# Side-chain replacements in a nanobody against a Terrisporobacter phospholipase C/D domain protein

A helical surface that mixes charged, amide and hydrophobic side chains poses a chemical problem: a binder must cover the nonpolar parts while giving a partner to the polar groups it shields from water. Here a nanobody faces such a site on a phospholipase C/D domain-containing protein from Terrisporobacter. Every structure, and every gain, loss or neutral effect, is computed rather than measured.

Target sequence: MPGTYAHYAFGKKVLEQVDDEVSKIISKNIDLFFIGLHGPDIFFYYKPILYHNPTNKLGHSIHYEKANIFFEKSINIIKKSNDKEKSLAYAFGFLCHFMLDSECHPYINKTTKYENLSHTEIESEFDKLLINKEGKNPFSVDLTTHINADSTLAEVISPFFDTDTSKITRALKSMKFYNSIFNTPNKISRFIIFSGLKISALYNKLHGIFFNLDENPRCKNICLNIENLYDCSINKAANILEDFYTSIKNNSPLPQRLNRNFE

Starting nanobody: QVQLVESGGGVVQPGRSLRLSCAASGFTLGEYRMGWYRQAPGKQRELVASINGTRGKTNYADSVKGRFTISRDNSKNTMYLQMNSLKPEDTAVYYCAKTWLTSPEFVEYWGQGTQVTVSS

Modelled complex:
């Protein structure tokens, strides 16, 4: 799973940099911005382990499409929306998600190929780094305190994906549930979970989602490099939020930066 | 520990100027959105001016545009509000703030406030 905490922390840092016009829209609609920070990742939580389904697959397919396809559709949804500022706040969060993914994933994907480390372990180790820097305990923090799984919020979100409000609500509730166990320090719970993954032949794919009890020293320099990319991306994301809003106001083309996928 | 200490308030005649200062400690002021807010008696606290993080873009309430200037000196970790052509309606307690967003409910840290009184 992508780094839930990293996306949340990144979004907050971007808010410190955006102009007041964008800041005002987001502050009125903060819950939608927070959900938007997780982009298509929420769909990985829709009935994730037991069987394949089209809604779960949205998370994967959107990551591999060029982002301008999604954001051009988003402009049309915003213009038709009964509450344009709510739809904008969600799209601004989604832009933050895209910017962090597209800036960090090339490095992470390259590192996965050259190291015997999973993508999910690298991302969970980076989440722990950020949580520790805030003076919080990685094993007791609520990773999804910012996520409100309210159906009225899901009504704003569902048009972006041509799906039902109930599927969005289910995905958000599942996201909160699964993230509540990813950082558990309880050794009995961890033993049960990891034994179940081994029986299911999913251990190698999924064990890295769960926080390592101790830091993996092989990830230390990798996480410092990711932190540099993360830090350098904050102002770039603020610029993209402002450019997106300008494109809507002036009915002008989207920024060229969006002409790539999330990977 | 984060602290914000305002100074420079006082009583002045209309048309005169004041300069407010906000000394910050416990964080690097230039990395975060900072704002000046004011609260007149019986009114809600309102944004006067803001300066965003490392980008340093400034914004002003319509009622103060052209008269007030927000600035900062990162070497002194201090933010300023130059208030020119003061009017009686500028009378308020002025607060320095560290914030995510401009609405007062998102302010992380408030200063104690400094009184500005504009009267003839």

Numbering runs sequentially along each chain, with no antibody scheme, and residues belong to the nanobody unless marked as the target's. At the start, CDR1 lies near target E16, CDR2 reaches from target Q17 to E242, and CDR3 covers target L15, S27, I30 and F34. Each variant is made from the running best and compared with it.

1. N59H/W100P replaces a CDR2 asparagine resting on target D20 and a CDR3 tryptophan lying against target K12, L15 and F34. The pair probably leaves the nanobody binding far less tightly, according to the prediction. No reliable pose emerges. Proline removes a broad ring and constrains the backbone, a plausible cause, though the two replacements cannot be separated.

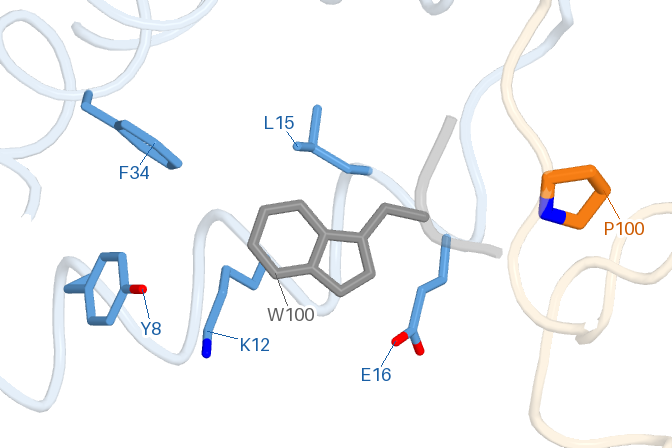
W100P laid onto the earlier design's pose, with the old side chain gray, the new one orange, and target Y8, K12, L15, E16 and F34 blue. The close-ups each come from a single predicted structure, whose polar contacts are dashed; a bond that most other predictions lack is treated as absent in the text.

2. F106L changes a CDR3 ring that sits against target S27 and I30. Introducing it is predicted to lower binding. The variant cannot be placed with confidence, but leucine may be too small or the wrong shape to cover this patch.

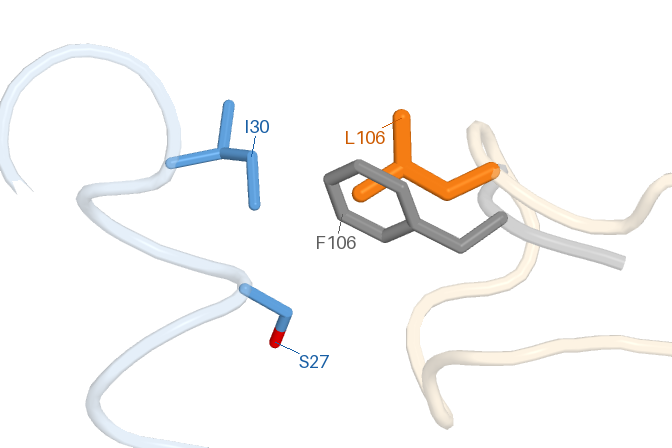
F106L beside target S27 and I30.

3. R33E/T54Y alters two polar contacts. In CDR1, R33 hydrogen-bonds to the backbone of target L15 and V18, touches target E16 and forms a salt bridge with target D20. In CDR2, T54 hydrogen-bonds to target Q17 and N235. If both replacements are made, predicted binding is far poorer. The pose is uncertain. Glutamate may be repelled by the nearby acids, tyrosine may crowd its site, or both.

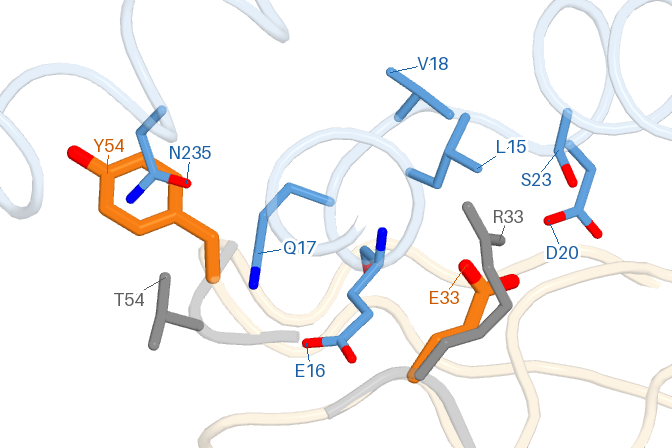
R33E/T54Y laid onto the earlier design's pose, near target L15, E16, Q17, V18, D20 and N235.

4. T99L replaces a CDR3 threonine that only grazes target E16. It probably leaves modelled binding about as tight, and it is not kept. Leucine finds no lasting contact. W100 gains a hydrogen bond to the backbone of target K12, perhaps offsetting the contacts that R33 and G53 lose with target E16.

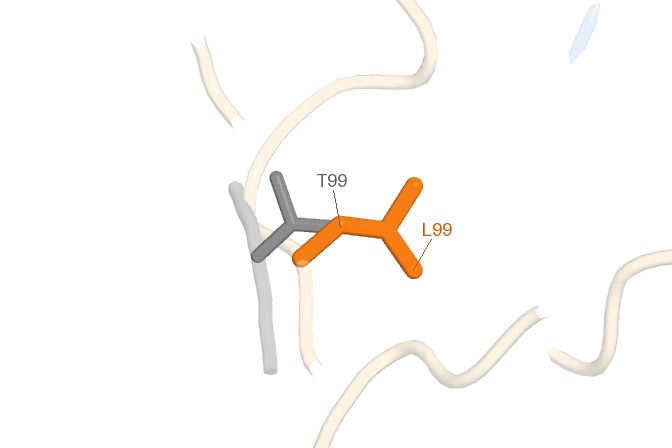
T99L, with no target residue close enough to draw.

5. L101F/F106R changes the CDR3 leucine nestled against target L15, S23 and S27, and the ring over target S27 and I30. Introducing the pair is expected to lower binding sharply. No dependable pose results. Added bulk at 101 or a charge beside target I30 could each spoil the packing.

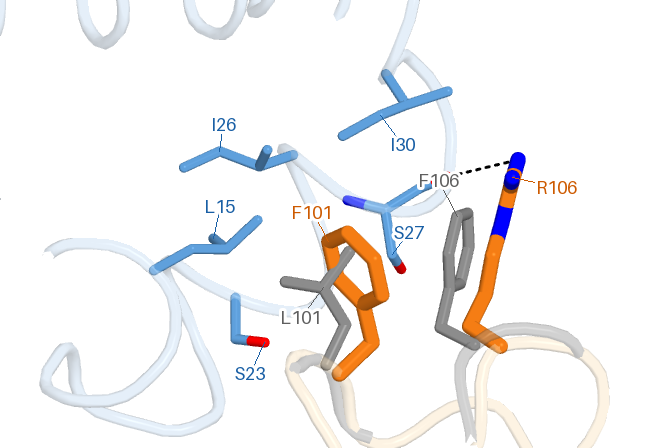
L101F/F106R with target L15, S23, I26, S27 and I30.

6. Y32H replaces a CDR1 tyrosine leaning on target E16. If it is made, computed binding is far better, and this variant becomes the running best. Histidine keeps the packing and adds a hydrogen bond to target E16, as does the R33 backbone. The smaller ring likely positions its donor better for the carboxylate. The gain comes even though R33 and S50 lose their bonds to target D20, and S103 its bond to target S27.

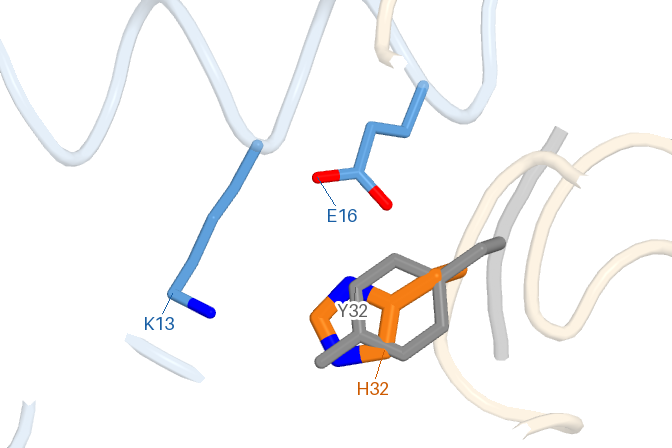
Y32H beside target K13 and E16.

7. T99R/W100L replaces the threonine skimming target E16 and the tryptophan now touching target K12, L15, E16, I30 and F34. The pair probably leaves predicted binding much weaker. R99 and R33 form salt bridges with target D20, but L100 no longer reaches target I30 or F34. The new charge pairs apparently cannot make up for lost hydrophobic cover, although R99 may carry its own cost.

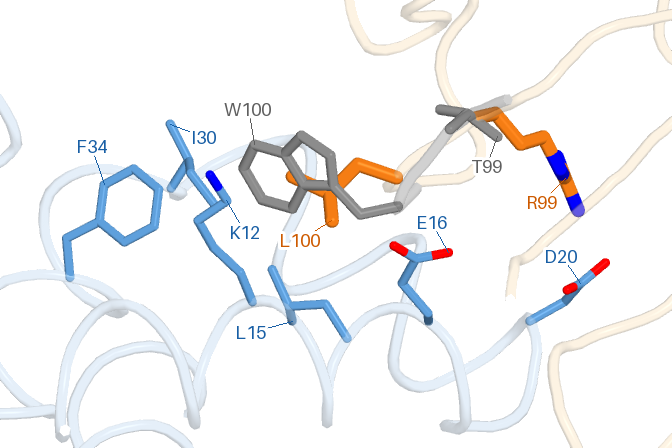
T99R/W100L among target K12, L15, E16, D20, I30 and F34.

8. N52T changes a CDR2 asparagine that hydrogen-bonds to the backbone of target Q17. Introducing it is predicted to raise binding, and it joins the running best. Threonine rests against target Q17, the backbones of G53 and R55 gain hydrogen bonds to that residue, and K57 pairs with target E242. The short, branched side chain seems to seat the whole loop better.

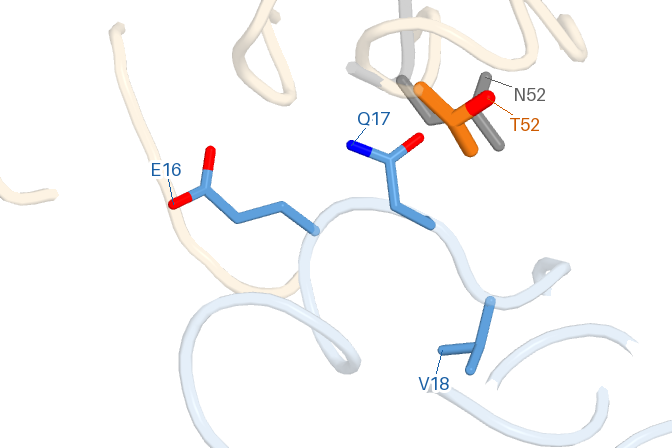
N52T beside target E16, Q17 and V18.

9. S103D/E105R alters a CDR3 serine that brushes target S27 and a glutamate with no stable target contact. If both are made, binding is expected to be better, and both are carried forward. D103 remains marginal, while R105 hydrogen-bonds to the backbone of target S27. That bond may explain the gain, but neither replacement is tested alone.

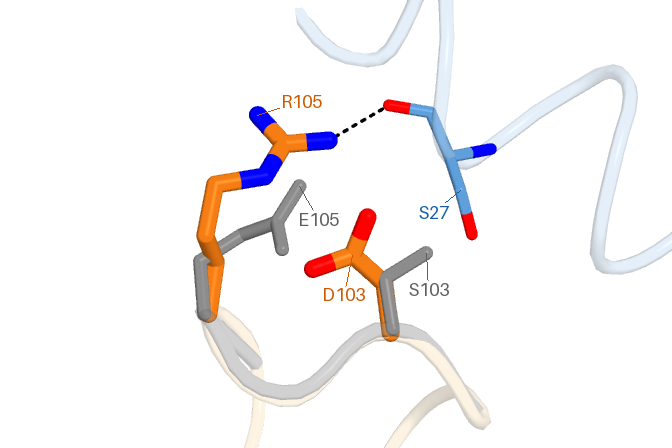
S103D/E105R near target S27.

10. G53A/R105P replaces that arginine and a CDR2 glycine whose backbone bonds to target E16 and Q17. The pair probably leaves modelled binding far weaker. Alanine presses against target E16 and keeps the backbone bond there, but loses the one to target Q17. Proline gives up the bond to target S27. Crowding at 53 and a constrained CDR3 could both contribute.

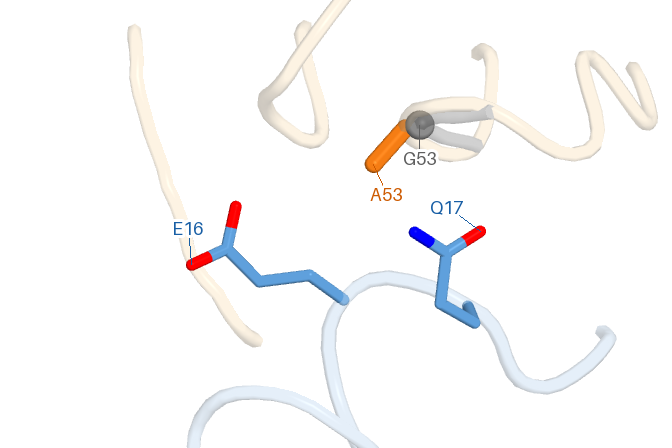
G53A beside target E16 and Q17.

11. T54S trims a methyl group from a residue that hydrogen-bonds to target Q17 and N235. Introducing it is predicted to leave binding essentially intact, and the running best keeps threonine. Serine makes the same bonds, suggesting that the backbone and hydroxyl do the work.

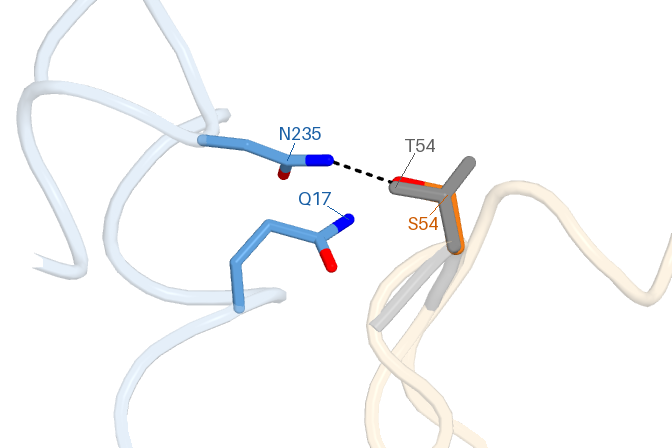
T54S with target Q17 and N235.

12. F106T puts a small polar residue in place of the ring on target S27 and I30. If it is made, computed binding is poorer. Threonine holds no steady contact, and R105 loses its bond to target S27. As with leucine, a smaller side chain seems unable to stand in for the ring.

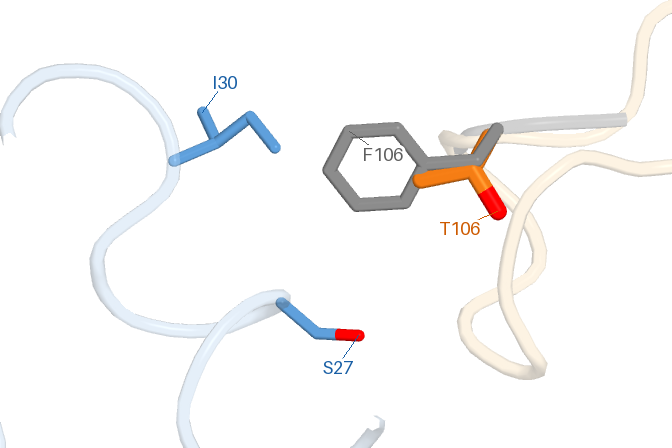
F106T beside target S27 and I30.

13. L101D places an acid where leucine meets target L15, S23 and S27. It probably leaves predicted binding much weaker. Aspartate hydrogen-bonds to target S23, S27 and the K24 backbone, but loses touch with target L15. These bonds likely fail to repay the lost packing and the cost of stripping water from a charge.

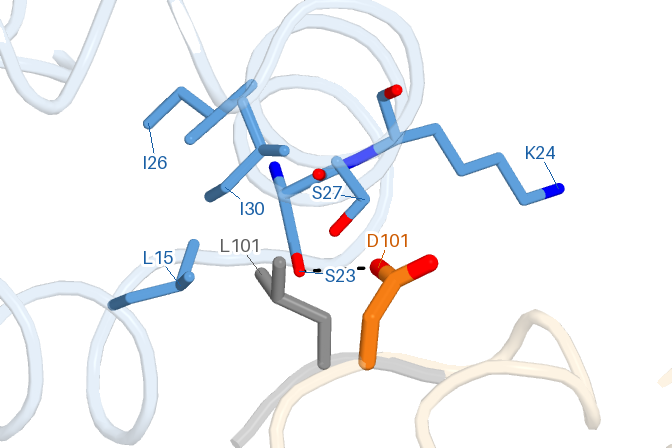
L101D among target L15, S23, K24, I26, S27 and I30.

14. R33M/R55Q replaces two arginines. R33 bonds to the backbone of target L15 and V18. R55 lies along target Q17, N235 and A238, hydrogen-bonds to target Q17 and N239, and pairs with target E242. Introducing both is expected to lower binding greatly. M33 retains only the contacts with target E16, and Q55 only the bond to target N239. Losing either arginine's reach and donors could account for the drop.

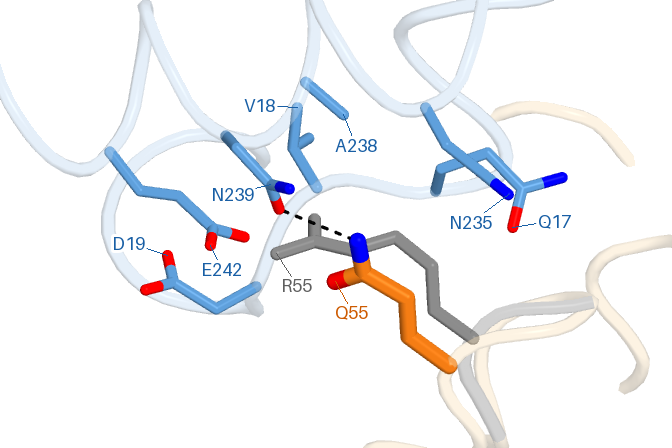
R55Q near target Q17, N235, A238, N239 and E242.

15. N59Y enlarges a residue that now touches and hydrogen-bonds to target D20. If it is made, predicted binding is comparable, so the running best stands. Tyrosine still touches target D20 but bonds to target K24 instead, apparently an even trade.

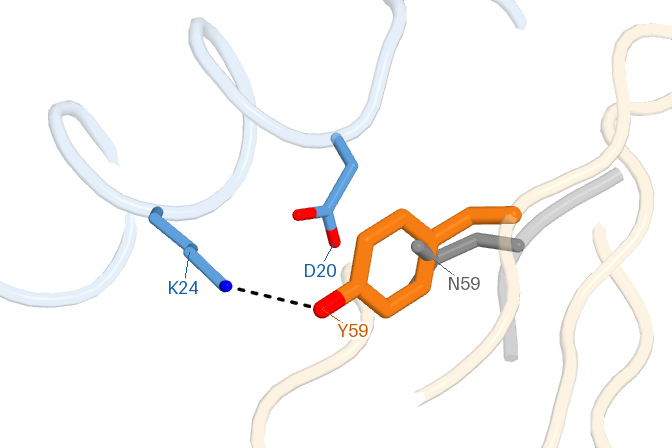
N59Y beside target D20 and K24.

16. G53N adds a side chain to the glycine whose backbone bonds to target E16 and Q17. It probably leaves modelled binding far weaker. Asparagine touches both and hydrogen-bonds to target Q17, but neighbouring T54 loses its bonds to target Q17 and N235. Together with the alanine variant, this suggests little room for a side chain here.

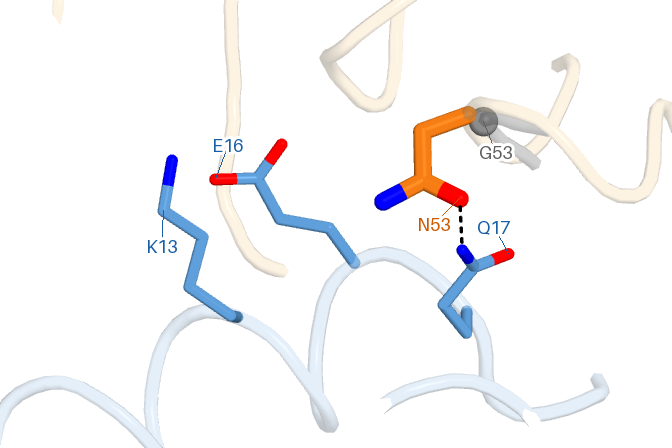
G53N near target K13, E16 and Q17.

The overall best design carries Y32H/N52T/S103D/E105R. It is predicted to bind far better than the start, with a confidently modelled interface.

Final nanobody: QVQLVESGGGVVQPGRSLRLSCAASGFTLGEHRMGWYRQAPGKQRELVASITGTRGKTNYADSVKGRFTISRDNSKNTMYLQMNSLKPEDTAVYYCAKTWLTDPRFVEYWGQGTQVTVSS

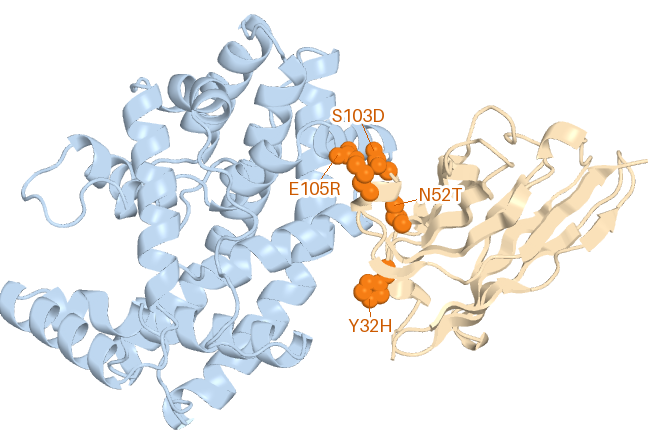
The final complex, with the target pale blue, the nanobody pale orange, and the side chains of Y32H/N52T/S103D/E105R as orange spheres.

Against this target, the predictions favor a close polar fit around target E16 and Q17. That means histidine as a donor at 32, compact threonine at 52, glycine at 53 and a small hydroxyl residue at 54. They also favor keeping R33 for the target's backbone and R55 for target N239 and E242, though both are replaced only in paired variants.

In CDR3, the predictions favor hydrophobic cover over target L15, I30 and F34, with leucine at 101, phenylalanine at 106 and, on paired evidence, tryptophan at 100. D103 and R105 are favored together, while leucine at 99 and tyrosine at 59 are tolerated. The things to avoid are a side chain at 53, an acid at 101, smaller residues at 100 or 106, and trading hydrophobic packing for polar bonds to target D20.